# A nanobody against the helical face of a phosphotransferase IIA component

The nanobody covered a helical surface of its target, the N,N'-diacetylchitobiose-specific phosphotransferase enzyme IIA component. This surface combined aliphatic side chains, a cluster of serines, several histidines and a phenylalanine bordered by glutamates.

Target sequence: MEDLETIIMELLVNAGSARSSALTALQLARKGDFAAAEQAMAESHEFVKHAHKIQTQLIGLDEGSGKLPVNLITVHSQDHLMNAMVIQDLATDMIELYRRIPQ

Starting nanobody (VHH) sequence: EVQLLESGGGLVQPGGSLRLSCAASGFVFSLYPMYWVRQAPGKGPEWVSTIMYNGSFTYYADSVKGRFTISRDNSKNTLYLQMNSLRAEDTAVYYCAKAGLDPSGTVKEYRGQGTLVTVSS

Predicted complex (target, then binder):
Amino acid sequence: MEDLETIIMELLVNAGSARSSALTALQLARKGDFAAAEQAMAESHEFVKHAHKIQTQLIGLDEGSGKLPVNLITVHSQDHLMNAMVIQDLATDMIELYRRIPQ
Amino acid sequence: EVQLLESGGGLVQPGGSLRLSCAASGFVFSLYPMYWVRQAPGKGPEWVSTIMYNGSFTYYADSVKGRFTISRDNSKNTLYLQMNSLRAEDTAVYYCAKAGLDPSGTVKEYRGQGTLVTVSS
């Protein structure tokens, strides 16, 4: 099956892509294209959803007992996912601010 | 539409070096993580290296650590892979890639046509 390196890579890429899509949504909202901004946020949420599936796969492999080796890259991949979720929350509020600015 | 175009592959002797390039278009390149995947003849795809959006974080498969360097130039929408100390087992088609969504909303890998690297005497 997939090795741990591949699983962590997929988590990093999906978490990073979620962050990327949320920042793209903010850029589109800054330009006044709110329909495109909403689409980009929806894409960001799909990437987080996929990253959570990968995270669940890791939890299953660990069985809550520490069977998986813990190293800095494993911990670091979780940081990227958390950062993406924080960026989503902030981008959502900032897009609402842009909506309220006269066009 | 996402477009990725790899170049720079070729025939090289063991111990040699090559630099691969990937020209990207159709998305905001500077915001996205990018990665390299390779596929040796008769084998499944293998992740090689990942670089995050601003280049501050890079990750490598154990098989290439210390020999390969991933980089990007966001002003040129270009991804690079510098390959040093090449070995016969590095022979593969190399693809640059990003995650994306298909029309059904499922995450999929977008990759180019690939560039062949052959390491042989």
């Amino acid at each position: 099956m997939e090795d741990l390196e591949t699983i962590i890579m997929e988590l990093l890429v999906n978490a990073g892509s979620a962050r990327s899509s949320a920042l793209t949504a903010l850029q589109l909202a800054r330009k006044g294209d709110f329909a495109a901004a909403e689409q980009a946020m929806a894409e960001s949420h799909e990437f987080v959803k996929h990253a959570h599936k990968i995270q669940t796969q890791l939890i299953g492999l660990d069985e809550g007992s520490g069977k998986l080796p813990v190293n800095l890259i494993t911990v670091h991949s979780q940081d990227h996912l958390m950062n993406a979720m924080v960026i989503q929350d902030l981008a959502t509020d900032m897009i609402e601010l842009y909506r309220r600015i006269p066009q | 539409e996402v477009q990725l175009l790899e170049s720079g592959g070729g025939l090289v002797q063991p111990g040699g070096s090559l630099r691969l390039s990937c020209a990207a278009s159709g998305f905001v390149f500077s915001l996205y993580p990018m990665y390299w995947v390779r596929q040796a003849p008769g084998k499944g795809p293998e992740w090689v290296s990942t670089i995050m959006y601003n280049g501050s974080f890079t990750y490598y498969a154990d098989s290439v650590k210390g020999r390969f360097t991933i980089s990007r130039d966001n002003s040129k929408n270009t991804l690079y892979l510098q390959m040093n100390s090449l070995r016969a087992e590095d022979t593969a088609v190399y693809y640059c890639a990003k995650a994306g969504l298909d029309p059904s909303g499922t995450v999929k890998e977008y990759r180019g046509q690939g560039t062949l690297v052959t390491v042989s005497s």

Residues were numbered sequentially along each chain, without an antibody numbering scheme. All structures were computed, and each effect came from comparing predicted interfaces rather than from measurement.

In the starting design, CDR1 lay along the target helix from Val13 to Thr24, while CDR2 reached target Leu12, Arg19, Ile73, His76 and His80. CDR3 rested against target Glu43, Glu46, Phe47 and His50, and framework Trp47 met target Glu5 and Met9. Each round introduced one or more mutations into the parent, meaning the best design up to that point, and was judged against it.

## CDR1 and the helix beneath it

In round 1, Y35D greatly decreased predicted affinity relative to the parent. Binder Tyr35 had rested on target Val13, whereas the aspartate variant could not be placed on the target with confidence. Exchanging an aromatic ring for a short, charged group beside a hydrophobic residue probably sacrificed packing and made it costly to exclude water.

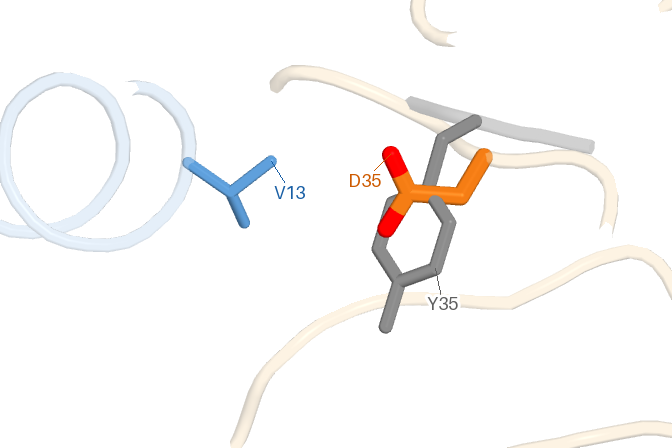
Y35D beside target Val13, with the old side chain in gray, the new one in orange and target residues in blue. The close-ups each come from a single predicted structure, whose polar contacts are dashed; the discussion ignores those that don't recur across predictions.

When the binder took on V28K in round 2, its modelled engagement with the target was impaired. Binder Val28 had only grazed target Gln27, and the lysine variant gave no reliable binding geometry. So marginal a contact did not explain the loss, and the starting design remained the parent.

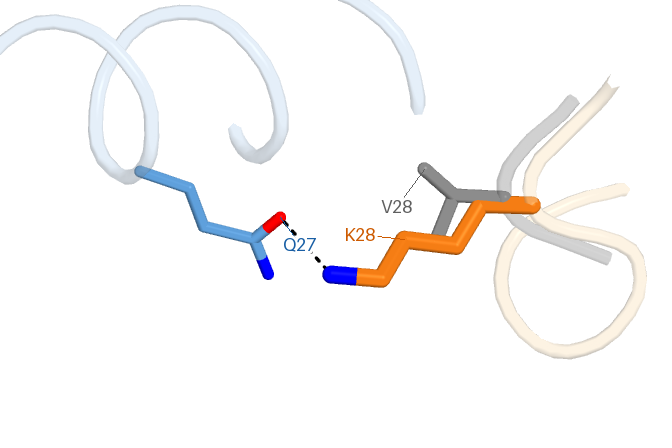
V28K shown with target Gln27.

## CDR2 and the histidine pair

Under F57E, in round 3, the predicted interface became stronger. Binder Phe57 had simply leaned against target His76; glutamate kept that contact and formed hydrogen bonds to both His76 and His80 of the target. A carboxylate can accept hydrogen bonds from histidine rings, as phenylalanine's side chain scarcely can. This apparently outweighed the loss of binder Leu31's contact with target Thr24 and of binder Tyr53's hydrogen bond to target Arg19. F57E was carried forward.

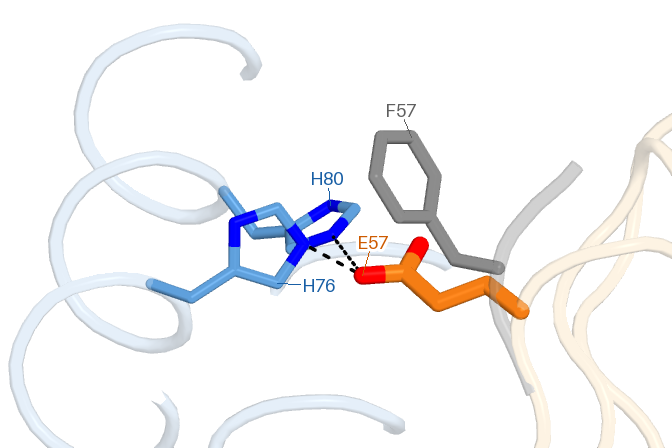
F57E beside target His76 and His80.

Swapping in E57S in round 4 left the nanobody a weaker predicted binder. Serine lost both hydrogen bonds and only brushed target His76. Polarity alone therefore seemed insufficient, and the reach or charge of glutamate probably mattered. Binder Glu57 was retained.

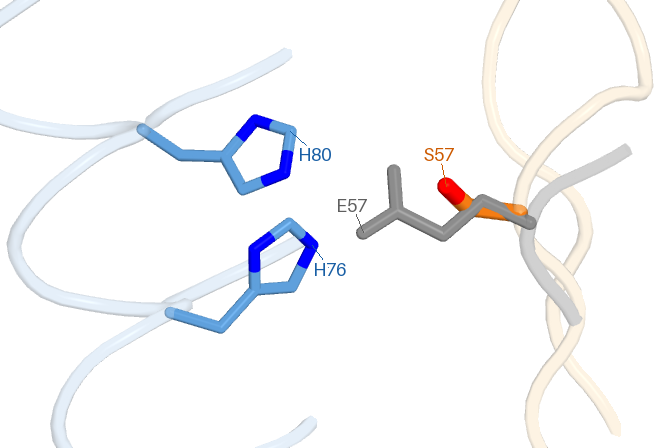
E57S beside target His76 and His80.

## The CDR1 and CDR3 contacts

Round 5 placed Y35F/L101K on the binder, and computed affinity fell far below the parent's. Binder Tyr35 had contacted target Val13, and binder Leu101 had lain against target Glu43, Glu46 and Phe47, but the variant yielded no trustworthy complex. Lysine might have seemed suited to the glutamates, although it also brought charge to an aromatic contact. Its effect could not be separated from removal of the tyrosine hydroxyl.

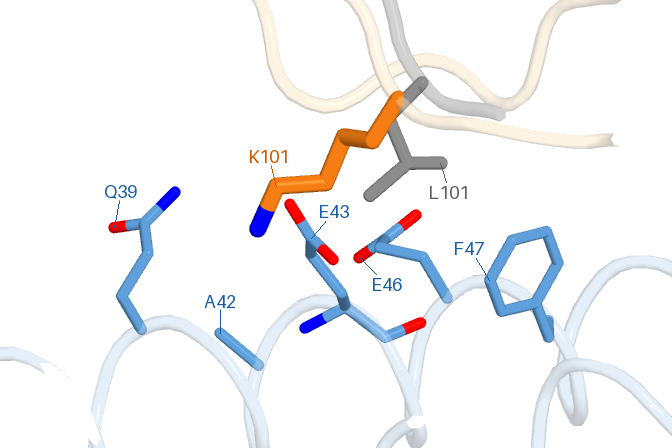
L101K with target residues including Glu43, Glu46 and Phe47.

With L31D in round 6, engagement was predicted to be preserved. Aspartate gave up the leucine's packing against target Ser20 and Leu23 but kept the backbone hydrogen bond to Ser20, and binder Tyr53 regained its hydrogen bond to target Arg19. Either the leucine contributed little or the restored bond offset its loss. The parent was unchanged.

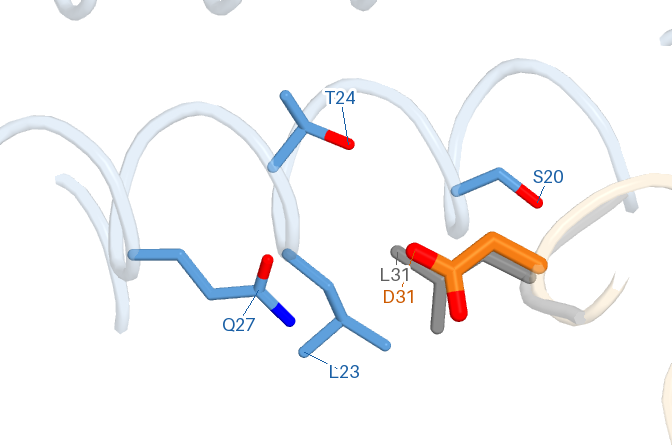
L31D near target Ser20, Leu23, Thr24 and Gln27.

Under V28L, in round 7, the modelled interface became neither stronger nor weaker. Binder Val28 had been barely within reach of target Thr24 and Gln27, and the longer leucine settled against Thr24. Extra packing at this edge appeared to be worth little, and the mutation was not kept.

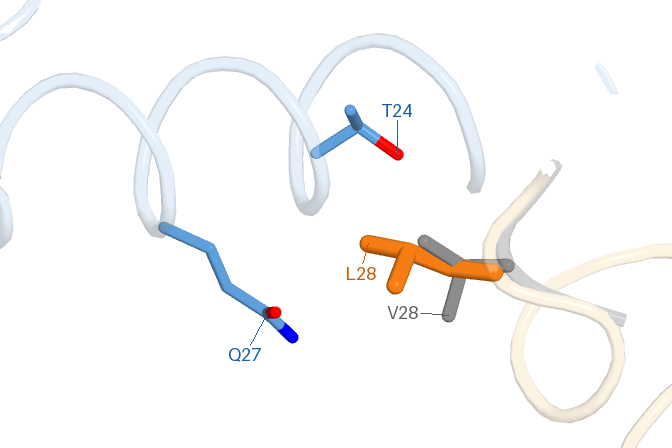
V28L near target Thr24 and Gln27.

Introducing L101P in round 8 produced a weaker binder in the prediction. The leucine's contacts with target Glu43, Glu46 and Phe47 gave way to an arrangement too uncertain to interpret. Proline restricts the backbone and lacks an amide hydrogen, so it may have distorted CDR3 despite being nonpolar.

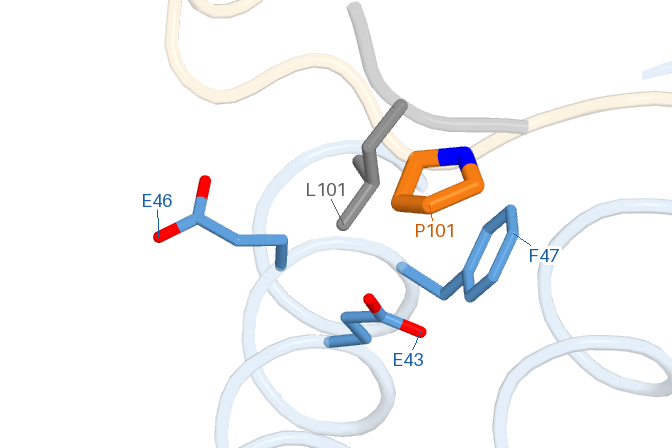
L101P with target Glu43, Glu46 and Phe47.

## CDR2 and CDR3 among charged and aromatic residues

The round 9 variant, Y53D/V107M, matched the parent in predicted affinity. Binder Tyr53 had lain against target Gly16 and Arg19, and aspartate replaced those contacts with a salt bridge to the arginine. Binder Met107 met target Phe47 and His50, as valine had. Charge pairing may have compensated for lost aromatic packing, though opposing effects of the two mutations could not be excluded. Neither was adopted.

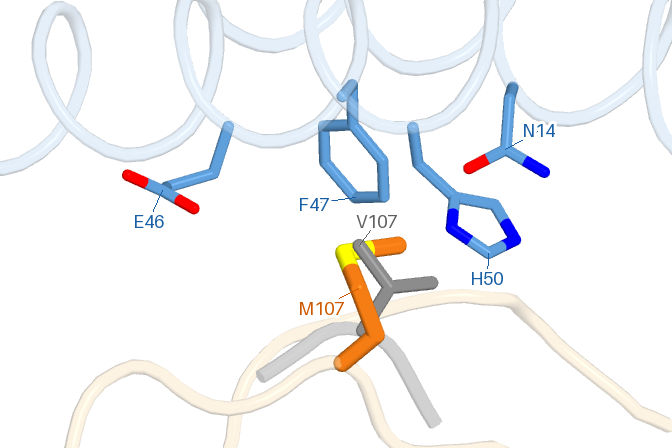
V107M among target Asn14, Glu46, Phe47 and His50.

When the binder acquired E57H/L101K in round 10, its expected engagement was severely impaired. No dependable placement emerged to show what became of the contacts. The mutations removed both the carboxylate that bonded to target His76 and His80 and the leucine beside target Phe47, so either could have been responsible. Both variants carrying binder Lys101 had thus fared very poorly, which cast suspicion on lysine without isolating it.

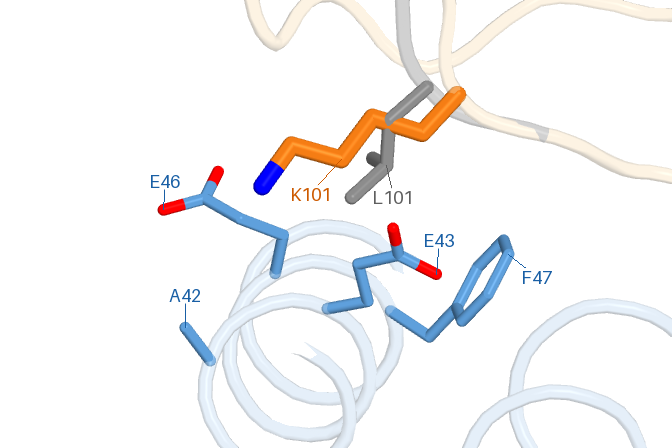
L101K alongside target Ala42, Glu43, Glu46 and Phe47.

Under A99M/G105R, in round 11, the computed strength of the interface stayed about the same. Binder Ala99 had skimmed target Val13, Ser17 and Phe47, and methionine made fuller contact with Val13. Binder Arg105 lay against target Glu46, which glycine had hardly reached, but formed no salt bridge. The added contact brought no net benefit, perhaps because long, flexible side chains are costly to immobilize, and the parent stood.

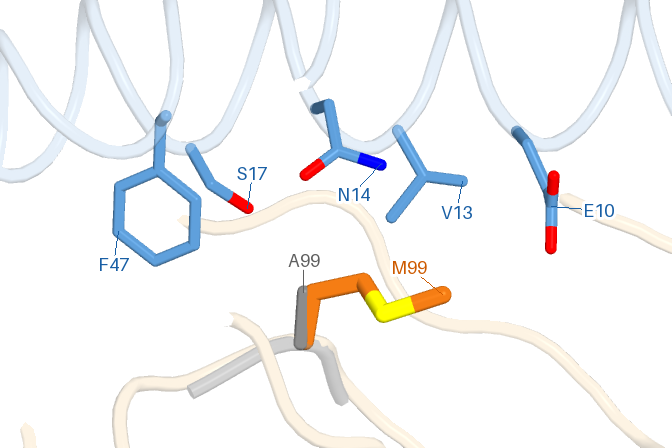
A99M with target residues including Val13, Ser17 and Phe47.

Swapping in L101V in round 12 made the nanobody a much stronger predicted binder. Valine touched the same target residues as leucine, namely Glu43, Glu46 and Phe47, so the contacts did not explain the gain. A shorter, beta-branched side chain may have fitted more closely or steadied the loop while keeping the amide hydrogen that proline lacked. L101V joined F57E in the parent.

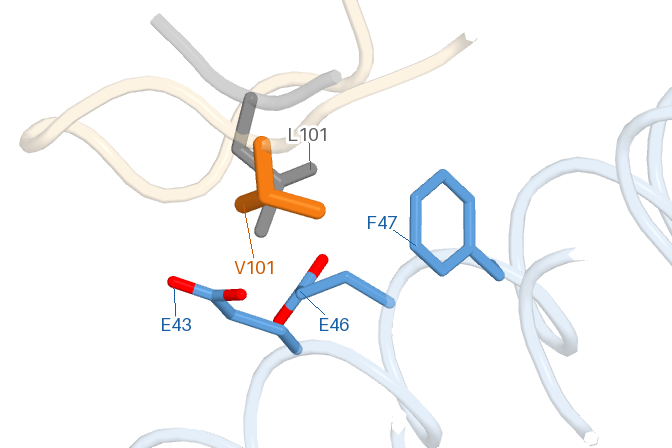
L101V against target Glu43, Glu46 and Phe47.

## The serine cluster and its hydrophobic neighbours

In round 13, Y32H/P33T sharply decreased predicted affinity. Binder His32 still met target Ser20 but lacked the tyrosine's hydrogen bond to target Ser21. Binder Pro33 had sat against target Gly16, whereas threonine made only glancing contact with target Val13, Gly16 and Ser20. Binder Leu31 also lost its packing against that serine. CDR1 seemed to have loosened from the helix, although neither mutation could be blamed individually.

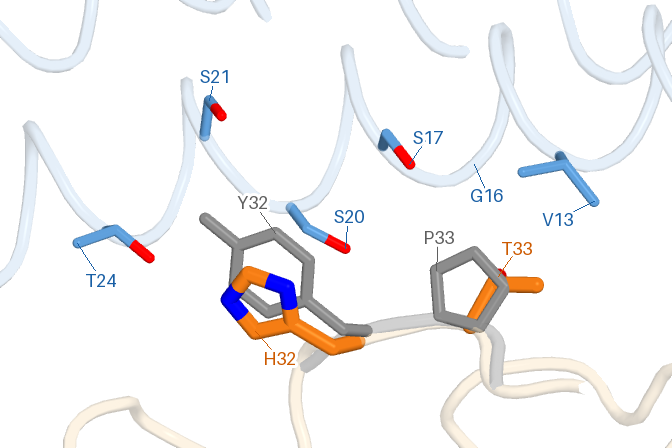
Y32H/P33T with target residues including Val13, Gly16, Ser20 and Ser21.

Once the binder took on Y32W/T50V in round 14, its modelled engagement was enhanced. Binder Trp32 gave up the hydrogen bond to target Ser21 but spread across target Ser17, Ser20, Ser21 and Phe47. Binder Val50 fitted against target Met9 and Val13, which threonine had scarcely reached. Elsewhere, binder Pro33 gained contact with target Val13, while binder Leu31 lost packing against target Ser20. Both the broader ring and the exchange of a hydroxyl for a methyl group plausibly improved the fit, but their shares were unresolved. They were carried forward together.

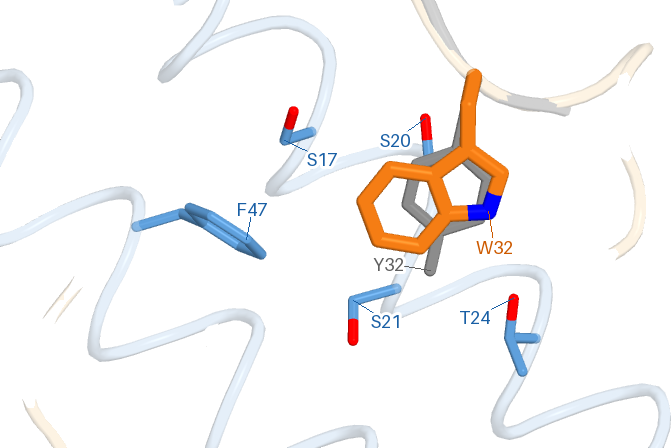
Y32W among target Ser17, Ser20, Ser21, Thr24 and Phe47.

Under L31I/Y53W, in round 15, the interface was predicted to be about as strong as before. Binder Ile31 lost contact with target Leu23 but added a backbone hydrogen bond to target Arg19 alongside that to Ser20. Binder Trp53 stayed against target Arg19 but left Gly16. Contacts of binder Pro33 with target Val13 and binder Met52 with target Leu12 also disappeared. The changes apparently balanced or mattered little, and the parent was kept.

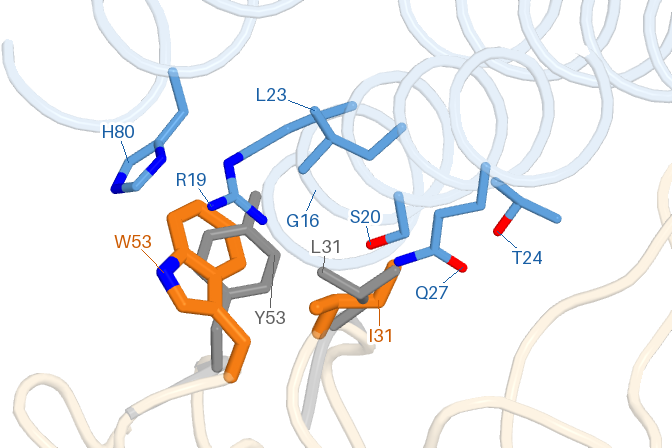
L31I/Y53W with target residues including Gly16, Arg19, Ser20 and Leu23.

Substituting A99V in round 16 left a binder of lower expected affinity. In this parent, binder Ala99 rested on target Phe47; valine kept that contact and also reached target Val13. However, binder Pro33, Trp47 and Met52 lost their respective contacts with target Val13, Thr6 and Leu12. Since the larger methionine had been tolerated in an earlier double mutant, branching or the changed surroundings seemed likelier causes than size alone. Alanine was retained.

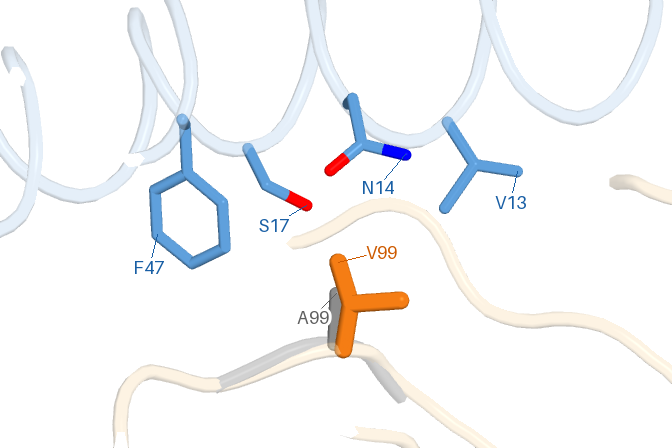
A99V among target Val13, Asn14, Ser17 and Phe47.

## The interface as a whole

The best design was that of round 14, which carried Y32W/T50V/F57E/L101V. It was predicted to bind far better than the starting design, and its interface was modelled with confidence.

Final sequence: EVQLLESGGGLVQPGGSLRLSCAASGFVFSLWPMYWVRQAPGKGPEWVSVIMYNGSETYYADSVKGRFTISRDNSKNTLYLQMNSLRAEDTAVYYCAKAGVDPSGTVKEYRGQGTLVTVSS

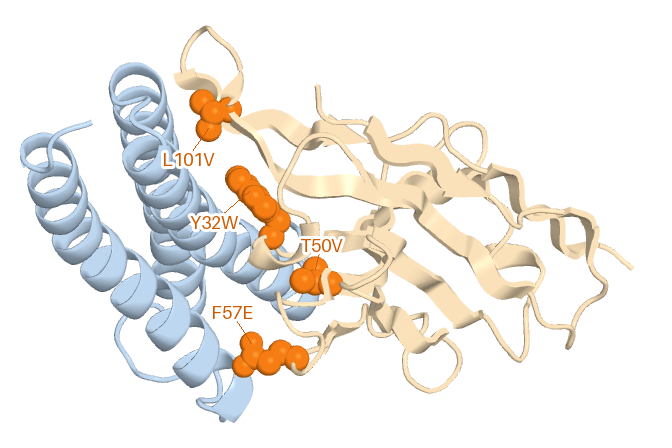
The whole final complex, with the target in pale blue, the binder in pale orange and side chains that differ from the start as orange spheres.

The predictions favored a binder that matched polar and hydrophobic patches separately. Opposite target His76 and His80, binder position 57 did best with glutamate, which could hydrogen-bond to both rings, and less well with phenylalanine or serine. Against target Glu43, Glu46 and Phe47, binder position 101 favored compact, nonpolar valine despite the nearby charges, with binder Ala99 and Val107 also contacting the phenylalanine. Along the helix under CDR1, the preferred combination was a broad aromatic ring at binder position 32 over the serines and a small hydrophobic side chain at binder position 50 beside target Met9 and Val13. Binder Pro33, Tyr35 and Trp47 completed the packing around that valine.

Binder positions 31, 53, 105 and 107 accepted the alternatives tried without predicted gain. The predictions argued against aspartate at binder position 35, lysine at 28, proline at 101 and valine at 99, and also against the pairs Y32H/P33T, Y35F/L101K and E57H/L101K. On this surface, added bulk or contact was no dependable guide to predicted affinity, which appeared to rest on the shape and chemistry suited to each patch.